Mutating an antibody Fv against a YCII-related domain-containing protein

The target is a YCII-related domain-containing protein from Bacteroidota, or possibly one domain of it: MNYYILDYITSDNYLEERVKYRKEHLNHATEYFNEGYLILGGAIDSANEAVLVFKADSDKIVKAFAENDPYVKNGLIKSWLVKKWNVVIGD

The starting Fv, numbered sequentially along each chain: VH: EVQLVQSGAEVKKPGSSVKVSCKASGGTFTTYADSWVRQAPGQGLEWMGVIISALRKLNYAQKFQGRVTITADESTSTAYMELSSLRSEDTAVYYCAREIFDSDVDQSYYWGQGTLVTVSS VL: NFMLTQPHSVSESPGKTVTISCTRSSGKIGYDEVQWYQQRPGSAPTTVIYENDKRPSGVPDRFSGSIDSSSNSASLTISGLKTEDEADYYCQSDDFDLDFGVFGGGTKLTVL

The two are predicted to dock like this:
Amino acid sequence: MNYYILDYITSDNYLEERVKYRKEHLNHATEYFNEGYLILGGAIDSANEAVLVFKADSDKIVKAFAENDPYVKNGLIKSWLVKKWNVVIGD
Amino acid sequence: EVQLVQSGAEVKKPGSSVKVSCKASGGTFTTYADSWVRQAPGQGLEWMGVIISALRKLNYAQKFQGRVTITADESTSTAYMELSSLRSEDTAVYYCAREIFDSDVDQSYYWGQGTLVTVSS
Amino acid sequence: NFMLTQPHSVSESPGKTVTISCTRSSGKIGYDEVQWYQQRPGSAPTTVIYENDKRPSGVPDRFSGSIDSSSNSASLTISGLKTEDEADYYCQSDDFDLDFGVFGGGTKLTVL
């Protein structure tokens, strides 16, 4: 089991447009949370960035999350990146 | 035909606690938020807190922090609100409200019938 | 946190159109979803508008919700007013992260 950070950089229209997709996005996130993959998720400060933390055997499930996320599919996320997180404290 | 059915009216002494239940029926839901809202006689609606069990999210209005406890039992589709250290100012109708996040649902906001809590000596 | 401010009361004649305003004190109106609730005396609230401008099934299309960014306000518009529309109306918004909810003070609609 590895930890991964999915980093979202939000588009300029994110705050205006997200109400259209919020429920679909939350349902998407809930599915991964219930399966034990998604651990934490939330916006950073003024919501120009969001961070999602995953626990998985590989980054494939994290990339699948991003690729199928209603926010990504509808252009609310300008860019996303998956980073392996070598956790030392907390586990 | 989603329905939220709350427990019955209660009369309480100052300093005691009350626990109000809210049971949902008429649907199967994966993700939903249960909010608790109260209305004192002749007053407006006042938000107390929210629980989203599926996401382990729980928040209280600052005014009630330390006196309110909101819980849920997903197996029975029931939310609970407990208010402790009751005062006469806590006399109100207490409502549960459910926002349903599942896709393809036309009606995503439902209210319980309300529970009158009277706090008197 | 923010406040939602509504007029205390509005009135209008049957068949006419009324608009109830809901002004947000800080942050942009509509970026957090706005709901509108109707409450008749002695009854629980019912939802007439959710997600800024959507109507639940069973709510007549003469009820509509809108956002005006220039005044930083939401509006509930009721056209073709009927006497059964006489009620209290509340606007409400959660923050997007679902950490807290805010209600407006309520507006008493009288149909004369």

All structures and binding effects here come from computation, not from experiment.

Is heavy-chain Thr31Ile/Asp102Ile with light-chain Tyr31Phe/Leu98Asp predicted to sacrifice binding strength? Heavy-chain Thr31 hydrogen-bonds to target Thr30, light-chain Tyr31 rests against target Leu15 and Glu16, and the other two residues only graze the target. Yes, predicted strength is sacrificed, and the starting Fv remains the parent sequence. The mutant cannot be placed reliably on the target, so contacts cannot identify the cause.

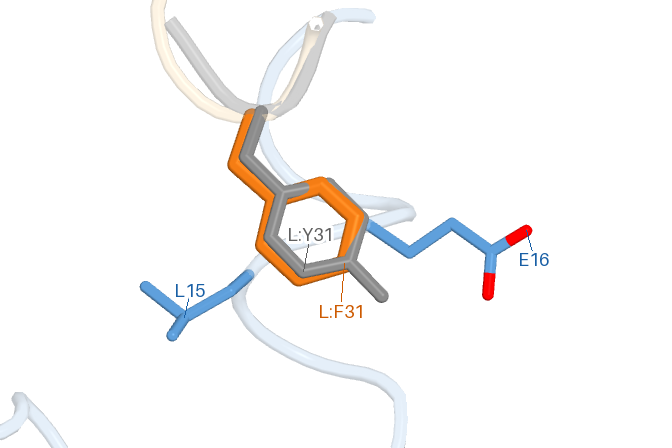
Light-chain Tyr31Phe, with the old side chain in gray, the new one in orange, and target Leu15 and Glu16 in blue. Only one of the repeated predictions is pictured each time, with dashes for its possible hydrogen bonds; only those that persist from model to model count as bonds in the text.

Does heavy-chain Leu55Ile with light-chain Phe96Gly gain or lose predicted affinity? Leu55 lies against target Thr30, and Phe96 against target Arg18 and Arg22. It loses a great deal, and its modelled position is uncertain. Removing a whole aromatic ring seems a likelier cause than reshaping a leucine, although the two mutations are not separated.

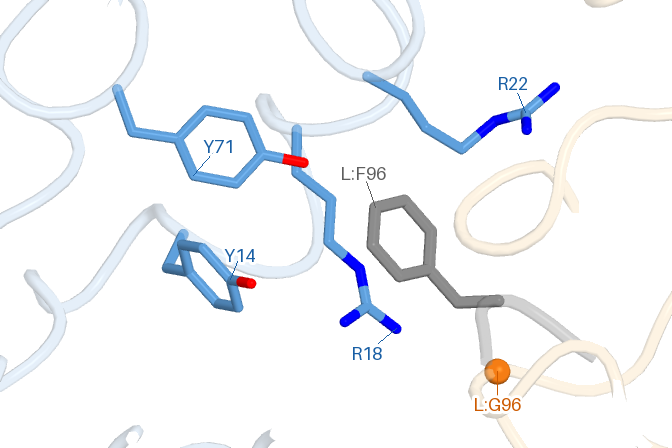
Light-chain Phe96Gly, overlaid on the parent's pose, with target Tyr14, Arg18, Arg22 and Tyr71.

Is heavy-chain Thr30Lys with light-chain Gly30Thr expected to increase affinity? The old residues only brush target Thr30 and Val19, respectively. Yes, an increase is expected, and this mutant becomes the parent sequence. Heavy-chain Lys30 forms a salt bridge with target Glu31, while light-chain Thr30 makes only glancing contacts. Light-chain Lys28 also pairs with target Glu16, and heavy-chain Leu55 reaches target Phe33. The added charge pairing plausibly helps.

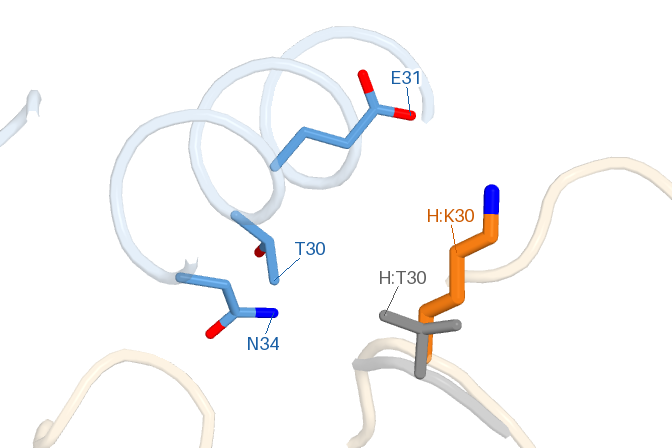
Heavy-chain Thr30Lys with target Thr30, Glu31 and Asn34.

Does heavy-chain Arg56Val/Glu99Asp/Tyr109Asn with light-chain Asp97Tyr sacrifice modelled binding strength? Arg56 leans on target Phe33, Glu99 pairs with target Lys23, Asp97 pairs with target Arg18, and Tyr109 has no stable contact. Yes, modelled strength falls. None of the new heavy-chain residues holds the target, and light-chain Tyr97 lies against target Ser46 and Ala47. Light-chain Asp32 takes over target Arg18, apparently too little to offset the lost packing and salt bridges.

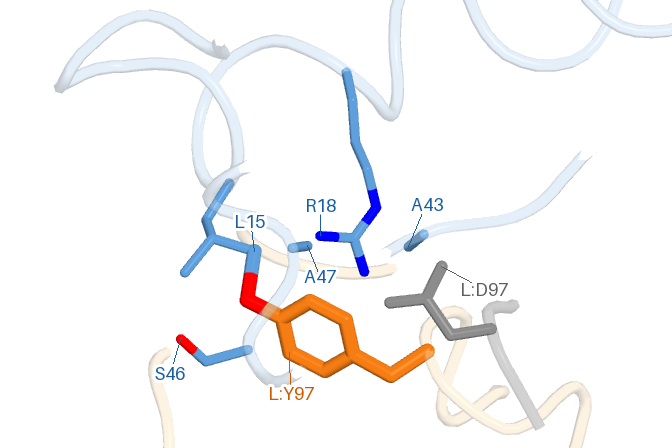
Light-chain Asp97Tyr with target Arg18, Ser46, Ala47 and their neighbors.

Does heavy-chain Asp102Ser with light-chain Thr30Gly gain or lose computed affinity? Asp102 grazes target Asn27, and light-chain Thr30 skims target Leu15, Glu16 and Val19. Neither; computed affinity is conserved, and the parent sequence stays. Neither new residue makes a firm contact. Among several shifts, light-chain Lys28 releases target Glu16 while light-chain Asp32 pairs with target Arg18. Tolerance of the restored glycine hints that the earlier gain owes more to heavy-chain Lys30.

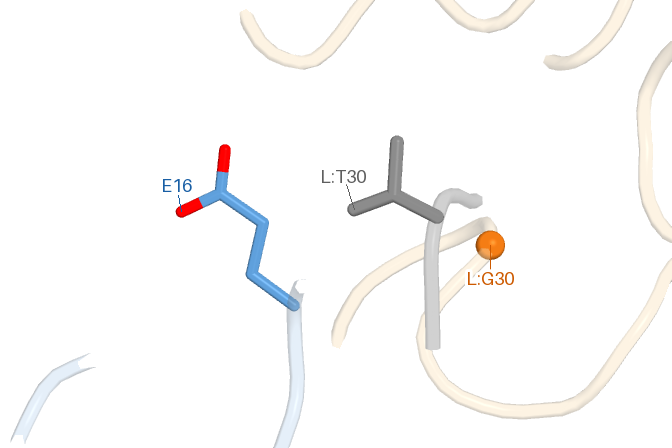
Light-chain Thr30Gly beside target Glu16.

Is light-chain Thr30Ile, replacing that same loosely engaged threonine, expected to increase affinity? No; essentially no change is expected. The isoleucine settles against target Glu16, and light-chain Leu98 against target Arg22, but the salt bridges from heavy-chain Glu99 and light-chain Lys28 disappear. Gains and losses may cancel, and the mutation is not kept.

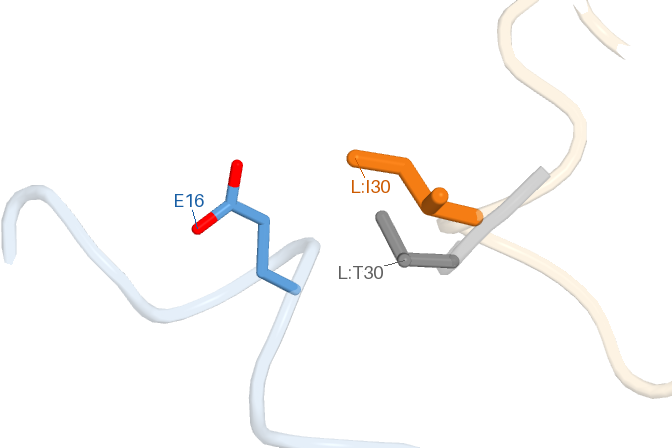
Light-chain Thr30Ile beside target Glu16.

Does light-chain Asp32Glu sacrifice predicted binding strength? The aspartate only brushes target Val19. No, predicted strength is preserved, and the parent sequence stays. The longer side chain reaches target Arg22 to form a salt bridge, and light-chain Thr30 hydrogen-bonds to target Glu16. These polar contacts may do little more than repay the cost of displacing water.

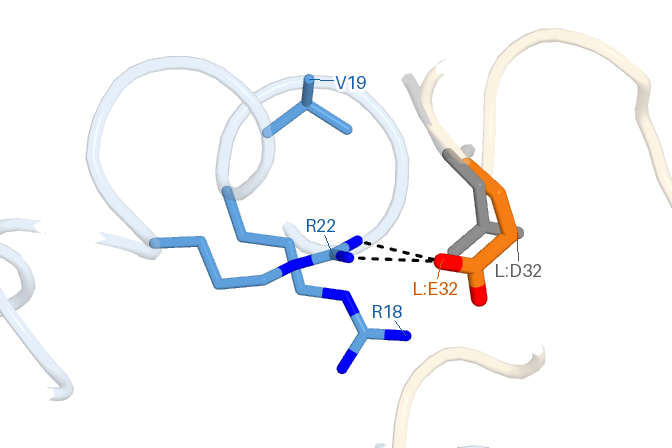
Light-chain Asp32Glu with target Arg18, Val19 and Arg22.

Does heavy-chain Asp102Ser alone gain or lose modelled affinity? The aspartate sits just within reach of target Asn27. Neither; modelled affinity is conserved, and the parent sequence is unchanged. Serine touches that asparagine just as lightly, while heavy-chain Lys30 adds contact with target Thr30. The negative charge here appears dispensable.

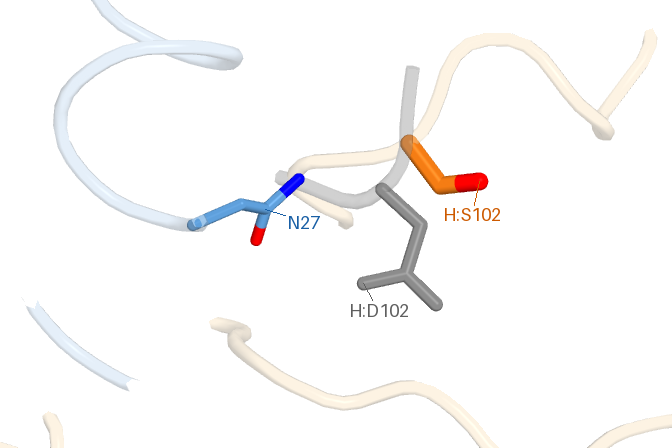
Heavy-chain Asp102Ser beside target Asn27.

Is heavy-chain Thr31His/Phe101His expected to increase affinity? Thr31 hydrogen-bonds to target Asn27 and Thr30, while Phe101 presses against target Lys23 and Leu26 and makes a backbone hydrogen bond with target Asn27. No; a decrease is expected. Heavy-chain His31 keeps the bond to the asparagine and touches both old partners, but His101 only skims the surface, and heavy-chain Glu99 loses its salt bridge. The smaller, more polar ring probably suits this nonpolar patch less well, though either mutation could contribute.

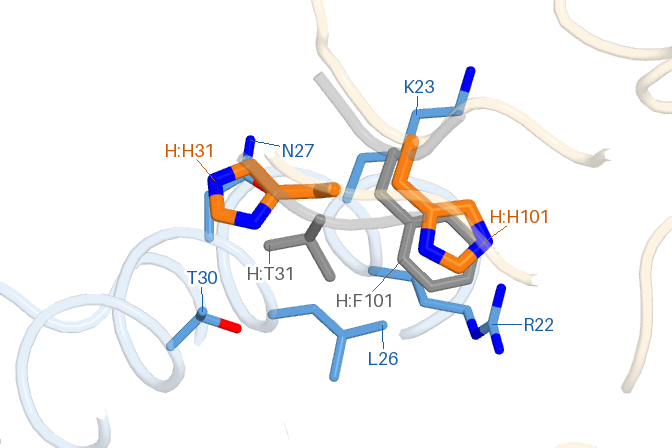
Heavy-chain Thr31His/Phe101His with target Arg22, Lys23, Leu26, Asn27 and Thr30.

Does heavy-chain Ile100Glu with light-chain Tyr31Phe sacrifice computed binding strength? Ile100 grazes target Lys23, and Tyr31 covers target Leu15 and Glu16. No, computed strength is preserved, though neither mutation is kept. The glutamate remains peripheral, and phenylalanine retains both of tyrosine's contacts. The ring thus seems to matter more than the hydroxyl, suggesting that the first mutant suffers from its other mutations.

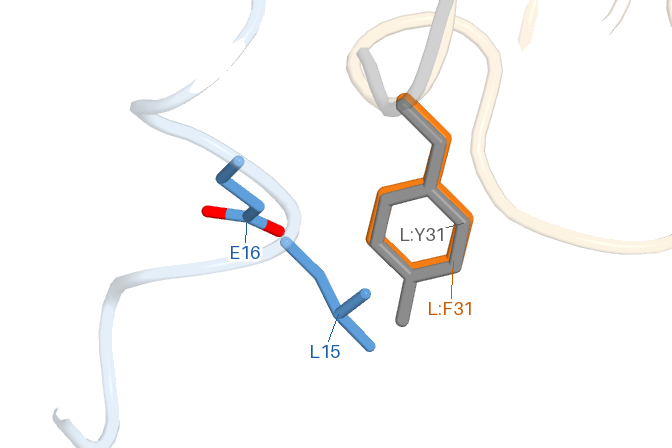
Light-chain Tyr31Phe with target Leu15 and Glu16.

Does heavy-chain Thr31Ile with light-chain Thr30Gly/Phe96Asp/Gly101Phe gain or lose predicted affinity? Heavy-chain Thr31 hydrogen-bonds to target Asn27 and Thr30. In the light chain, Phe96 lies against target Arg18 and Arg22, Thr30 touches lightly, and Gly101 has no lasting contact. It loses predicted affinity. Heavy-chain Ile31 trades hydrogen bonds for packing, light-chain Asp96 pairs with both arginines, and the other new residues stay disengaged. Heavy-chain Leu55, Glu99 and Phe101 also lose contacts. The new interactions may be poor substitutes for the ring and the hydrogen bonds.

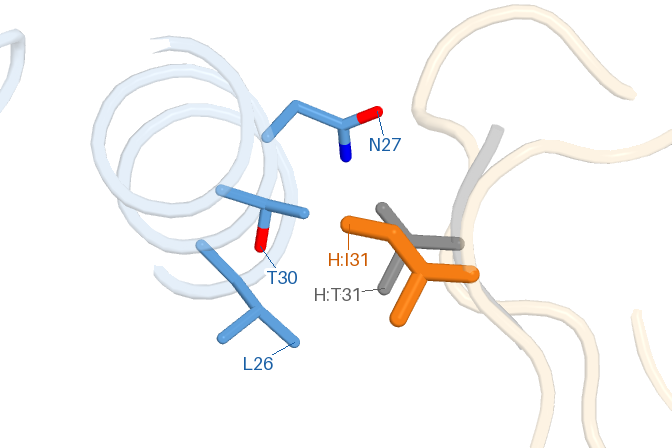
Heavy-chain Thr31Ile with target Leu26, Asn27 and Thr30.

Is heavy-chain Leu55Asn with light-chain Phe96Glu expected to increase affinity? Leu55 nestles against target Thr30 and Phe33, and Phe96 against target Arg18 and Arg22. No; a decrease is expected. The asparagine finds no stable partner, the new glutamate pairs with target Arg18, and heavy-chain Glu99 releases target Lys23. Both mutations remove hydrophobic surface, which charge pairing again seems unable to replace.

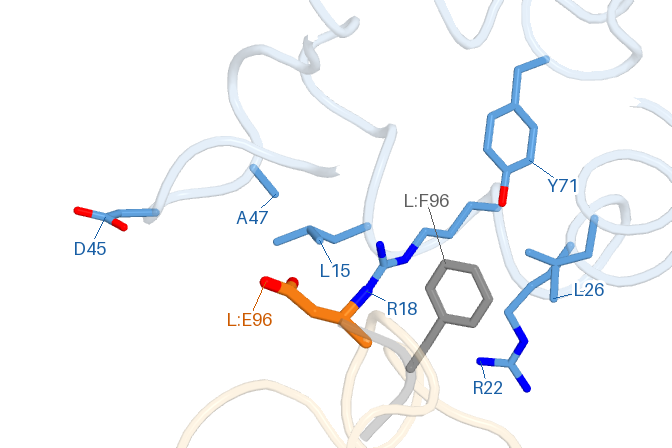
Light-chain Phe96Glu with target Arg18, Arg22, Leu26 and surrounding residues.

Does heavy-chain Glu99Arg with light-chain Tyr31Arg sacrifice modelled binding strength? Glu99 pairs with target Lys23, and Tyr31 rests on target Leu15 and Glu16. Yes, modelled strength is sacrificed. Light-chain Arg31 still touches the leucine and forms a salt bridge with target Glu16, but heavy-chain Arg99 sits close to target Arg22. Replacing attraction with repulsion is a likely cause, though the lost ring may also matter.

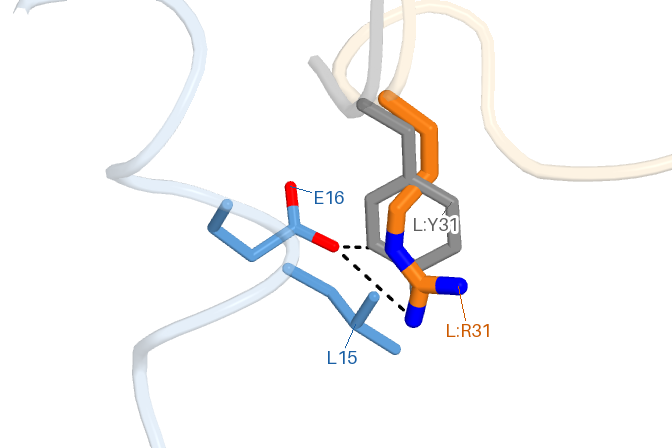
Light-chain Tyr31Arg with target Leu15 and Glu16.

Does heavy-chain Lys57Arg with light-chain Asp32Glu/Asp94Gln/Asp99Phe gain or lose computed affinity? Asp32 brushes target Val19, and the others have no persistent contact. It gains computed affinity and becomes the parent sequence. Light-chain Glu32 pairs with target Arg22 and light-chain Thr30 hydrogen-bonds to target Glu16, while heavy-chain Glu99 loses its salt bridge. Asp32Glu alone makes the same new contacts without benefit, so the gain seems to need at least one of the other mutations. None of them engages the target, leaving the mechanism unclear.

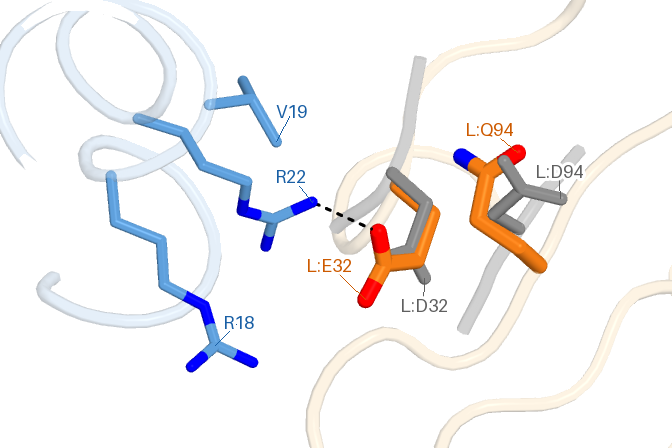
Light-chain Asp32Glu/Asp94Gln with target Arg18, Val19 and Arg22.

Is heavy-chain Arg56Asn with light-chain Lys28Tyr/Glu32Tyr/Phe96Gly expected to increase affinity? Arg56 leans on target Phe33, Lys28 and Glu32 pair with target Glu16 and Arg22, respectively, and Phe96 now lies against target Arg22 and Leu26. No; a large decrease is expected. Heavy-chain Asn56 keeps its neighbor, but the light chain forfeits both salt bridges and the ring's packing, and renewed pairing by heavy-chain Glu99 does not compensate. Both mutants containing Phe96Gly fare very poorly, which implicates that ring without isolating it.

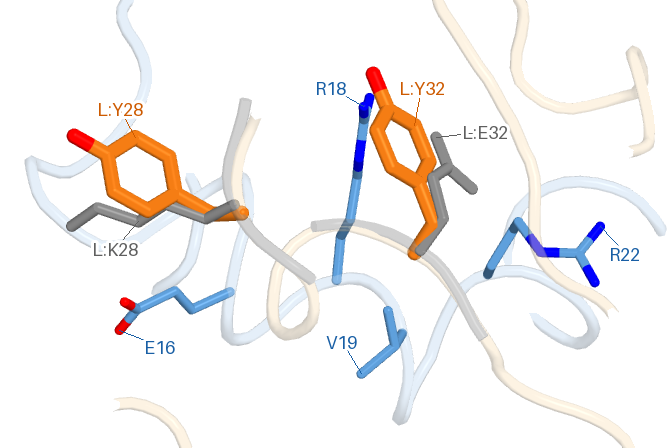
Light-chain Lys28Tyr/Glu32Tyr with target Glu16, Arg18, Val19 and Arg22.

Does heavy-chain Asp102Ser sacrifice predicted binding strength in the current parent sequence? The aspartate still only grazes target Asn27. No, predicted strength is preserved, and the parent sequence stays. Serine brushes target Lys23, and heavy-chain Lys30 adds packing against target Glu31. As before, exchanging one marginal contact for another seems to matter little.

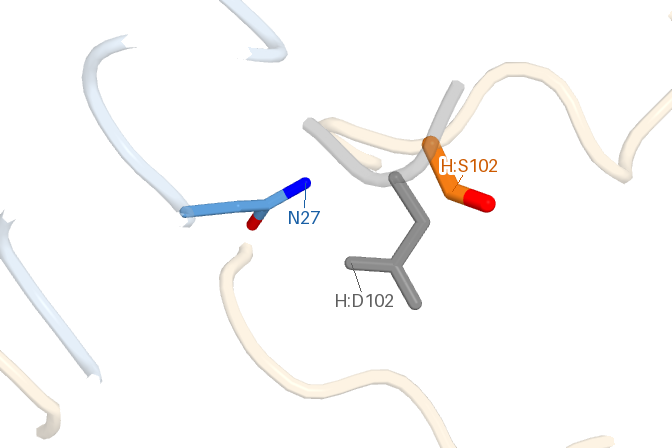
Heavy-chain Asp102Ser near target Asn27.

Does heavy-chain Ile52Leu/Asp102Ser gain or lose modelled affinity? Ile52 has no stable target contact, and Asp102 skims target Asn27. It gains modelled affinity, and both mutations enter the parent sequence. The contact changes match those of Asp102Ser alone, so the gain points to Ile52Leu, by itself or together with the serine. The leucine does not engage the target, and the contacts offer no explanation.

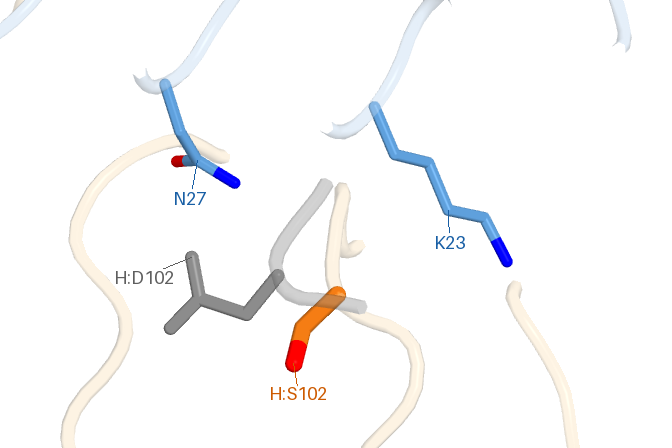
Heavy-chain Asp102Ser with target Lys23 and Asn27.

Is light-chain Gly101Tyr expected to increase affinity? The glycine has no lasting contact with the target. Yes, an increase is expected, and the mutation is kept. Tyrosine makes no such contact either. It might support the neighboring loops, but that is conjecture.

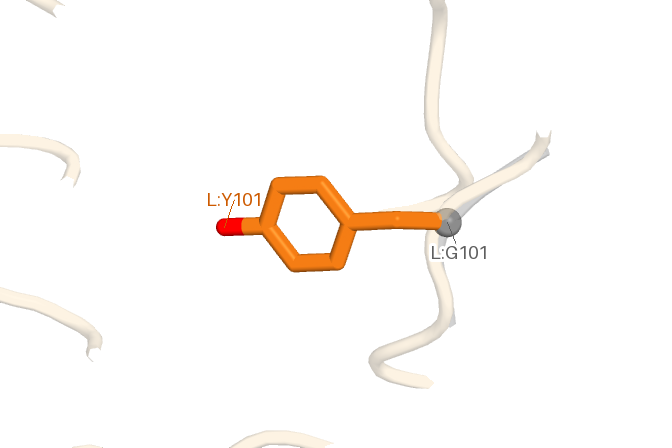
Light-chain Gly101Tyr, with no target residue near enough to draw.

This last mutant is the best overall and is predicted to bind far better than the starting Fv. It carries heavy-chain Thr30Lys/Ile52Leu/Lys57Arg/Asp102Ser and light-chain Gly30Thr/Asp32Glu/Asp94Gln/Asp99Phe/Gly101Tyr, and its interface is modelled with confidence.

Its sequence: VH: EVQLVQSGAEVKKPGSSVKVSCKASGGTFKTYADSWVRQAPGQGLEWMGVILSALRRLNYAQKFQGRVTITADESTSTAYMELSSLRSEDTAVYYCAREIFSSDVDQSYYWGQGTLVTVSS VL: NFMLTQPHSVSESPGKTVTISCTRSSGKITYEEVQWYQQRPGSAPTTVIYENDKRPSGVPDRFSGSIDSSSNSASLTISGLKTEDEADYYCQSQDFDLFFYVFGGGTKLTVL

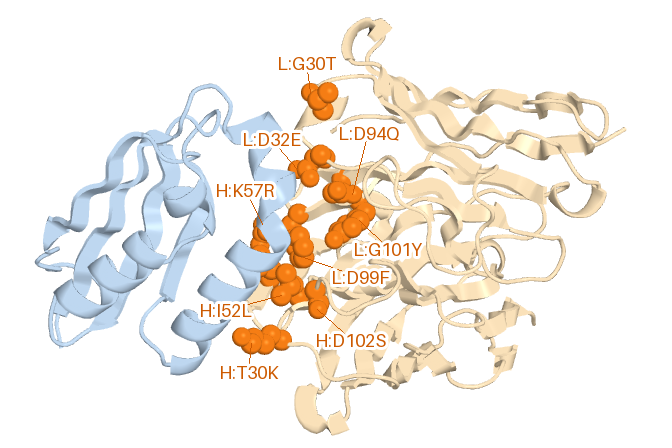
The final complex, with the target in pale blue, the Fv in pale orange, and side chains that differ from the start as orange spheres.

What, then, does this target want from a binder? The predictions favor aromatic and hydrophobic side chains along its helical surface: light-chain Phe96 against target Arg22 and Leu26, heavy-chain Phe101 against target Lys23 and Leu26, and tyrosine or phenylalanine at light-chain position 31 against target Leu15 and Glu16. Heavy-chain Leu55 and Arg56 cover target Phe33, and the small, polar heavy-chain Thr31 hydrogen-bonds to target Asn27 and Thr30.

Around this packing, the predictions favor complementary charges, with heavy-chain Lys30 facing target Glu31, and light-chain Asp97, Glu32 and Glu51 facing target Arg18, Arg22 and Lys23, respectively. Light-chain position 30 tolerates several side chains, and positions without direct contact, such as heavy-chain 52 and light-chain 101, can bring predicted gains where an extra salt bridge alone does not. Judging from combined mutations, the predictions disfavor glycine or an acid at light-chain position 96, polar replacements for heavy-chain Leu55 and Phe101, and a positive charge at heavy-chain position 99 beside the target's basic patch.